Engineer: The target is the 41 kDa subunit of the Arp2/3 complex: MSAPKSFHLCDNIGCHCWNVDATKIAYSPCSKEIIVASFDGNKFTTEAKLNEHDARVTGIDWAAQSNRIVSCSEDRNAYVWTQNENGEWVPVLVLLRIDFAATDIKWSPNESKFACASGNKLVAVCRFNEESNWWASDHS

The starting nanobody, numbered sequentially along its chain, is: EVQLVESGGGLVQAGGSLGLSCSASGLKSRKYPMGWYRQAPGKQREFVARILYNGKTNYADTVKGRFTISRDNAKNTVYLQMNSLKPEDTAVYYCSSHDPLGTTYWGQGTLVTVSS

Modelled complex:
């Protein structure tokens, strides 16, 4: 049995998540930036920087089946990130109806919804509306 | 059918300015992000600027302070004002948009040539 391996990505990691096969990680170094890096078993290699939030990113989650990333931030916004046909991560803004900083975000197991926690104990639930072709929030 | 049509390309001297526009039709929502990419000969297409439906903008580091993206949501039109142009800005400029599922739409491109 080999010992656990340790890797240094940055000085401070505020949040992170793996993709479905653990070949890539999305993480934020306690900043407004999200970094996507590949992992080959020996090292991490930065592949993309997702720069859309205006304040510290507080939650990231990666949908296993749809290959989408959601992120939330102290800027009180969420983004859904998708890869286009060129492999680039492109964002759409989802307006959360929250008055306080977002503190965490998670996809539902079937990925039709995501939930975002805020500092005032509210959870915003967003679901994809097929008629409008857009994410819409409901409070729960 | 989605169509993105660019205009405004041309030849300009280094240090000069040029404005591009892109008219969109057929998008299912006015909330789709719109943006600009560019591709120089022999190079990969690269991001230039994006504007979201609430007016929030994002720029590639190589163009920050020189380029300004704006949009007119009523006309489904996005604009790129390019100032202080350099020979390195020479490229075909593509208008783009994408839906929430990641489908990306591209214009045909407009050539910008910056001469020294």
């Amino acid at each position: 049995m080999s010992a656990p391996k340790s890797f240094h990505l940055c000085d401070n990691i505020g949040c992170h998540c793996w993709n479905v096969d653990a070949t890539k990680i999305a993480y934020s170094p306690c900043s407004k930036e999200i970094i996507v890096a590949s992992f080959d078993g020996n090292k991490f290699t930065t592949e993309a920087k997702l720069n859309e939030h205006d304040a510290r990113v507080t939650g990231i989650d990666w949908a296993a089946q749809s290959n989408r990333i959601v992120s939330c931030s102290e800027d009180r916004n969420a983004y859904v990130w998708t890869q286009n046909e060129n492999g680039e991560w492109v964002p759409v803004l989802v307006l959360l109806r929250i008055d306080f900083a977002a503190t965490d975000i998670k996809w539902s197991p079937n990925e039709s919804k995501f939930a975002c926690a805020s500092g005032n104990k509210l959870v915003a639930v967003c679901r994809f509306n097929e008629e409008s072709n857009w994410w819409a929030s409901d409070h729960s | 059918e989605v169509q993105l049509v660019e205009s405004g390309g041309g030849l300009v001297q280094a240090g000069g300015s040029l404005g591009l526009s892109c008219s969109a039709s057929g998008l299912k929502s006015r909330k789709y992000p719109m943006g600009w990419y560019r591709q120089a000969p022999g190079k990969q297409r690269e991001f230039v600027a994006r504007i979201l439906y609430n007016g929030k903008t994002n720029y590639a580091d190589t163009v920050k302070g020189r380029f300004t993206i704006s949009r007119d949501n009523a006309k489904n039109t996005v604009y790129l004002q390019m100032n202080s142009l350099k020979p390195e800005d020479t490229a075909v400029y593509y208008c783009s948009s994408h839906d929430p599922l990641g489908t990306t739409y591209w214009g045909q491109g407009t050539l910008v040539t910056v001469s020294s």

Analyst: All structures and binding outcomes here come from prediction, not measurement.

Engineer: With the starting design as the reference, what does P100V in CDR3 do?

Analyst: It is predicted to weaken binding. Valine keeps proline's contacts with target V92, F128 and W134 but loses N133, and binder L101 leaves F128. A branched side chain may fit this loop less well than the ring.

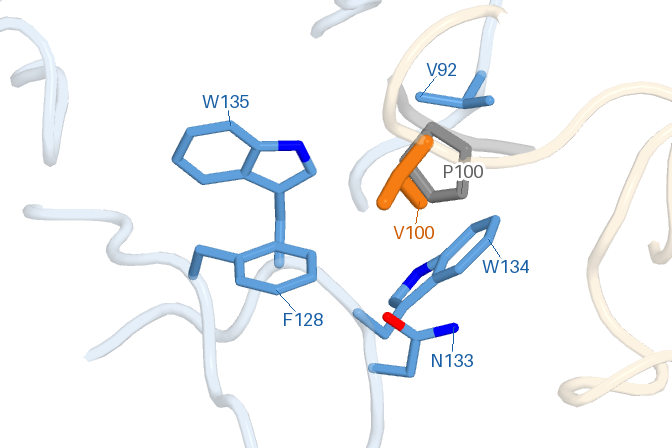
P100V beside target V92, F128, N133, W134 and W135, with the old side chain gray, the new one orange and target residues blue. Throughout, dashed lines are the polar contacts of just the one model drawn; a bond that most other predictions lack is treated as absent in the text.

Engineer: What about R30I in CDR1?

Analyst: Predicted binding is about the same. Neither side chain holds a contact with the target, which probably explains the tolerance, although binder Y53 loses touch with target W134.

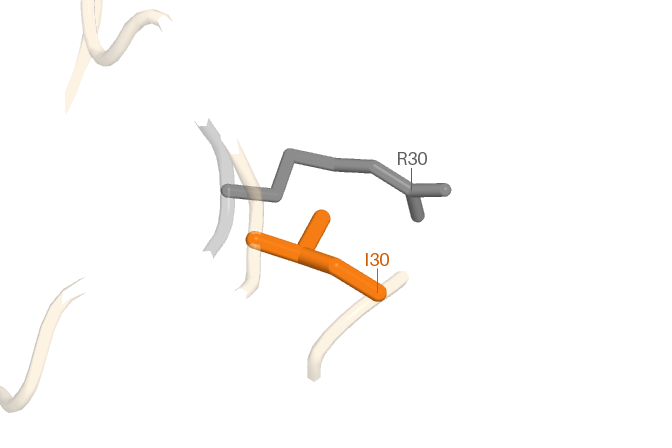
R30I, with no target residue near enough to draw.

Engineer: And G102Y in CDR3?

Analyst: The calculation strongly disfavors it. Glycine's backbone hydrogen-bonds to target T82, whereas the tyrosine variant cannot be placed reliably. The ring may be too bulky, or the loop may need glycine's flexibility.

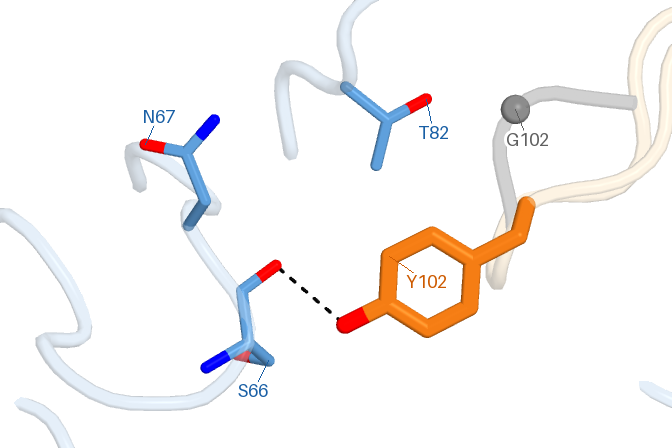
G102Y with target S66, N67 and T82.

Engineer: How does N58H in CDR2 fare?

Analyst: It makes little predicted difference. Asparagine hydrogen-bonds to target E52 and the backbone of N51, while histidine simply rests against N51. Those bonds seem dispensable, or the new packing offsets them.

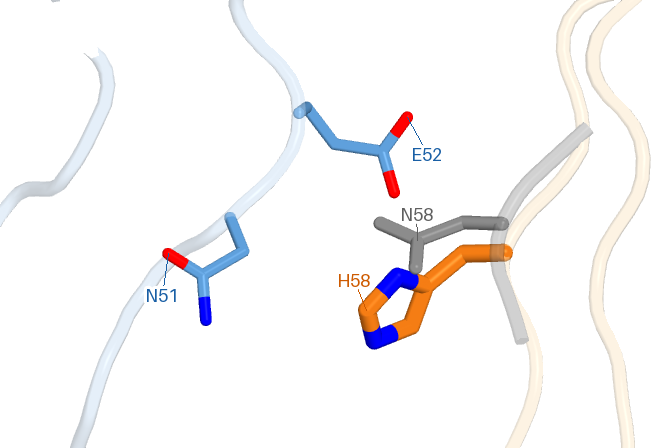
N58H with target N51 and E52.

Engineer: What if Y32F removes a hydroxyl from CDR1?

Analyst: That is a predicted loss. The ring still lies against target N133 and W134, but the hydrogen bond to N133 goes, as does binder L52's contact with target E52. The hydroxyl appears useful in this reference.

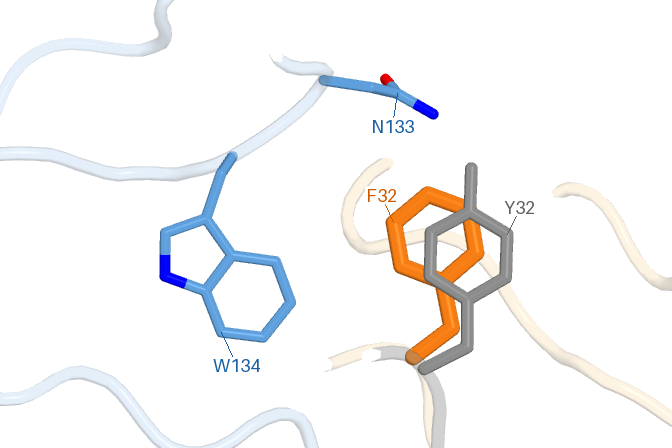
Y32F with target N133 and W134.

Engineer: What happens with S29I, also in CDR1?

Analyst: It is predicted to destabilize the complex considerably. Serine only grazes target S132, and isoleucine finds no lasting partner. Elsewhere, binder Y32 and P100 lose target W134, and binder H98 trades its bond to the target's P91 backbone for one to T82. New contacts with target Y79 and W135 apparently fail to compensate, so the damage may be indirect, through loop shape.

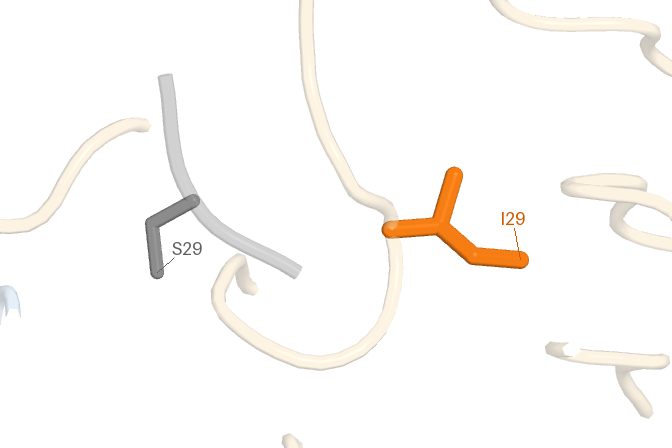
S29I, with the old binder laid onto the new pose and no target residue within drawing range.

Engineer: Back in CDR3, what does P100G do?

Analyst: It is predicted to strengthen binding, and this variant becomes the reference. Proline's packing gives way to hydrogen bonds from glycine's backbone to target W135 and the backbone of N133. Unlike proline, glycine has a backbone NH, and unlike valine, it has no side chain to accommodate, which plausibly permits a closer approach. Binder K28 and P33 also gain contacts with target S132 and W134 respectively, though binder Y32 loses its bond to N133.

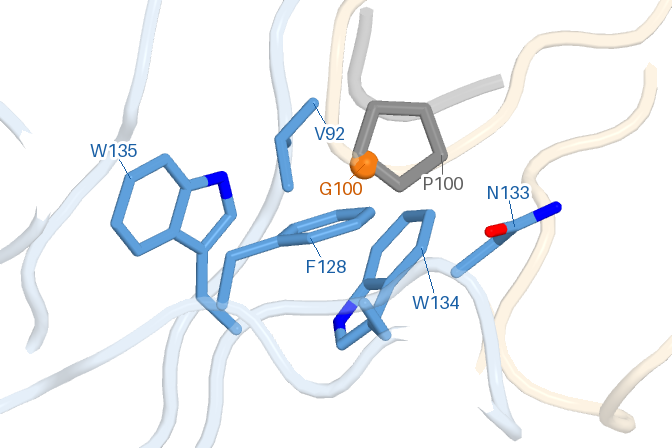
P100G with target V92, F128, N133, W134 and W135.

Engineer: On that reference, how about Y32T in CDR1?

Analyst: The calculation disfavors it. Both residues touch target W134, so the contacts alone do not explain why. Considering phenylalanine's earlier result, the position may want both the ring and the hydroxyl at its tip.

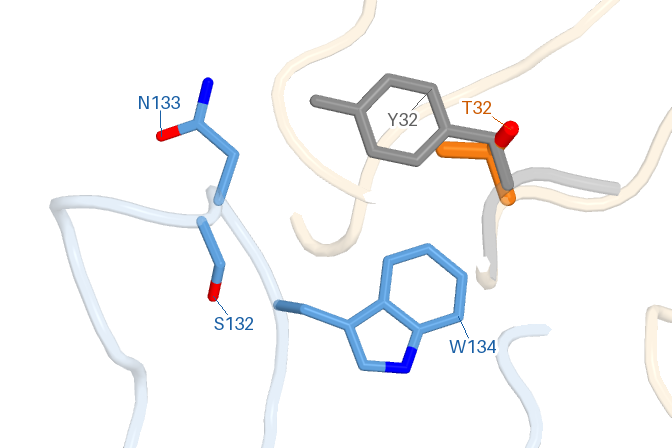
Y32T with target S132, N133 and W134.

Engineer: What comes of L52Q in CDR2?

Analyst: A predicted gain, so it joins P100G in the reference. Leucine leans on target Y79. Glutamine keeps that contact, reaches L93, and hydrogen-bonds to target E52 and the backbone of P91 and L93. An amide can both donate and accept, which seems to suit this exposed strand edge, even though binder Y37 and H98 lose their bonds to target E88 and P91 respectively.

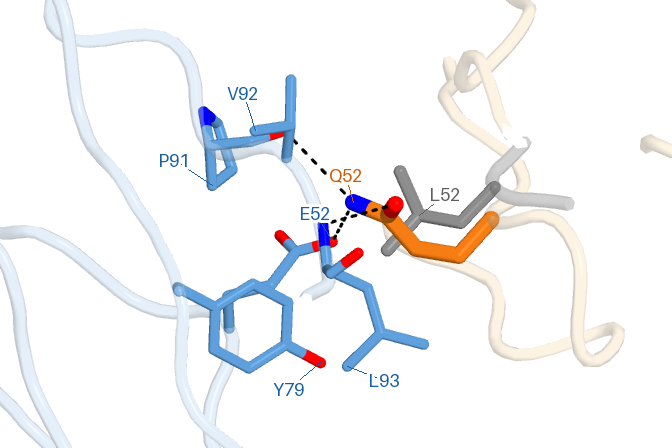
L52Q with target E52, Y79, P91, V92 and L93.

Engineer: And G100E in CDR3?

Analyst: It is predicted to weaken binding sharply. Glutamate touches target F128 and bonds to N133, and its backbone bonds to R68, but glycine's backbone links to N133 and W135 disappear. The binder shifts, and its P33 leaves target W134. As with proline and valine, a side chain here seems to prevent the close backbone fit.

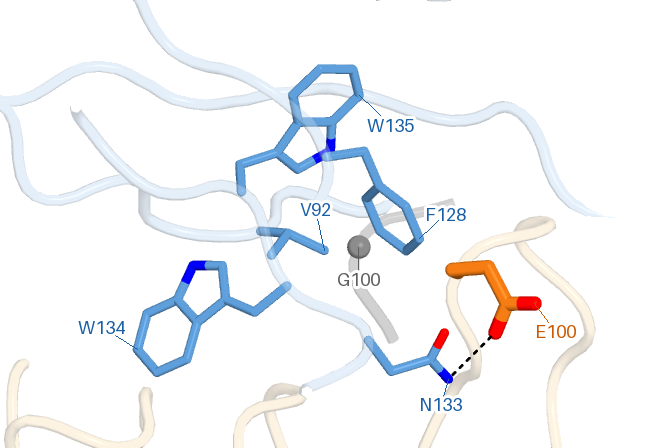
G100E with target V92, F128, N133, W134 and W135.

Engineer: What about Y105S, at the end of CDR3?

Analyst: The calculation is essentially indifferent. Tyrosine only brushes target N133, and serine has no persistent contact, so the ring seems unnecessary. Binder Y37 regains target E88 without a clear benefit.

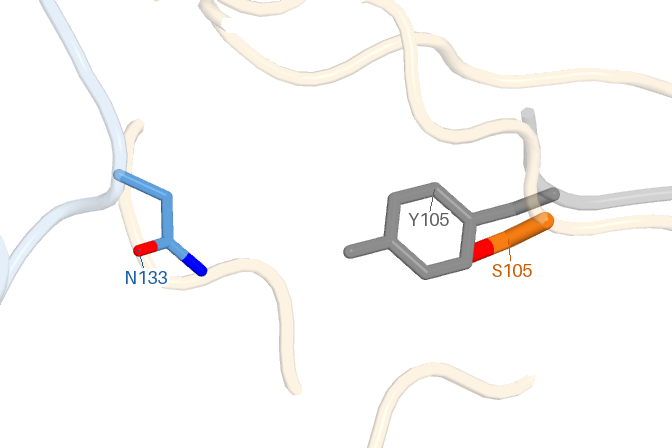
Y105S with target N133.

Engineer: And Y105V at the same position?

Analyst: That is a large predicted loss, with no trustworthy placement on the target. Since serine is tolerated, losing the ring is an unlikely cause. Valine's branching might disturb the loop, but no contacts are available to confirm that.

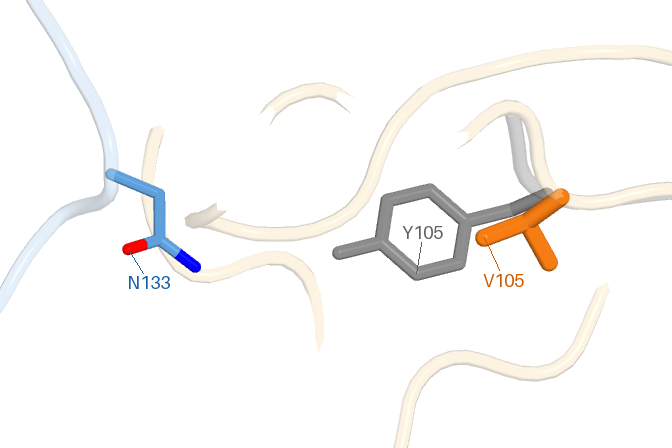
Y105V laid onto the earlier design's pose, with target N133.

Engineer: How does H98V in CDR3 turn out?

Analyst: It is predicted to stabilize the complex, and the reference takes it on. Histidine touches target V90, while valine reaches both V90 and V92, a plausible match between small hydrophobic groups. Histidine's bond to the target's P91 backbone is already absent in the L52Q variant, so little is sacrificed there. Binder Y37 and Y53 recover target E88 and W134 respectively, while binder Q52 lets go of target Y79.

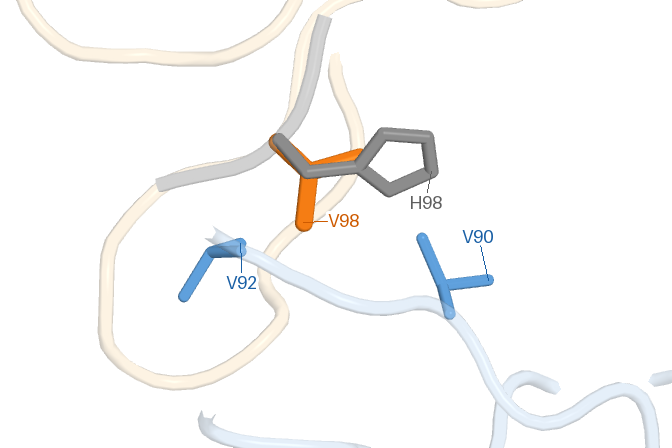
H98V with target V90 and V92.

Engineer: What does K31L in CDR1 do?

Analyst: Predicted binding hardly moves. Leucine sits against target W134 as lysine does, suggesting that the hydrocarbon portion matters more than the charge. Binder Y53 loses W134 with little apparent cost.

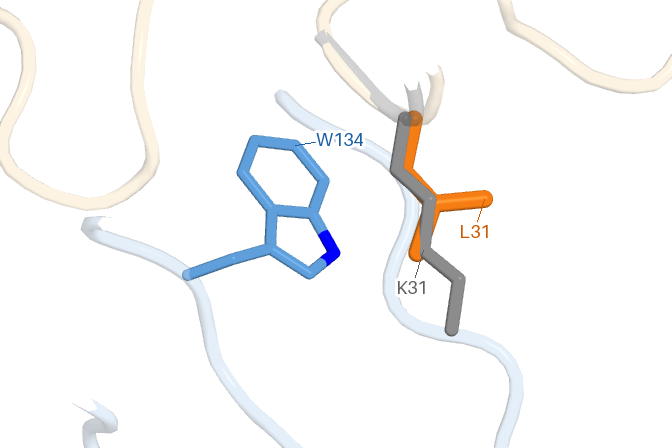
K31L with target W134.

Engineer: And Y53F in CDR2?

Analyst: It is neutral in the calculation. Phenylalanine retains target L93 and L95 but loses W134. The ring probably does the useful work against those leucines, leaving the hydroxyl optional.

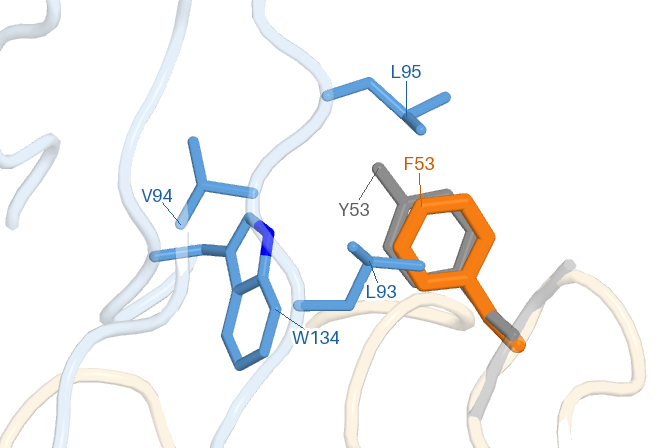
Y53F with target L93, V94, L95 and W134.

Engineer: Which design is best overall?

Analyst: The one carrying P100G, L52Q and H98V, which is strongly favored over the start and has a confidently predicted interface: EVQLVESGGGLVQAGGSLGLSCSASGLKSRKYPMGWYRQAPGKQREFVARIQYNGKTNYADTVKGRFTISRDNAKNTVYLQMNSLKPEDTAVYYCSSVDGLGTTYWGQGTLVTVSS

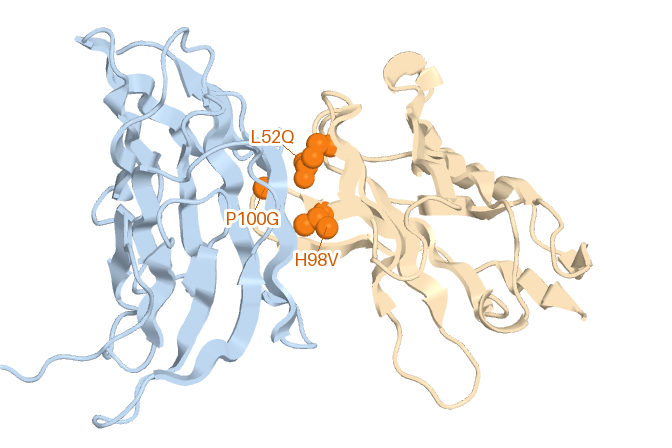
The whole final complex, with the target pale blue, the binder pale orange and side chains that differ from the start as orange spheres.

Engineer: So what does this target want from a binder?

Analyst: The predictions favor matching both the side chains and the backbone of the target's V90 to L93 strand, with a small hydrophobic residue at binder position 98 and an amide at 52. Around target N133 to W135, they favor glycine at binder 100 for backbone bonding and tyrosine at 32. Binder 31 accepts lysine or leucine against W134, and binder 53 accepts either tyrosine or phenylalanine against target L93 and L95. Binder R50 and K56 form modelled salt bridges with target E52 and D54 respectively, though no variant tests them.

The calculation argues against side chains at binder 100, bulk at 102, phenylalanine or threonine at 32, isoleucine at 29 and valine at 105. Positions 29 and 105 scarcely meet the target, so having few contacts does not make a position safe to edit.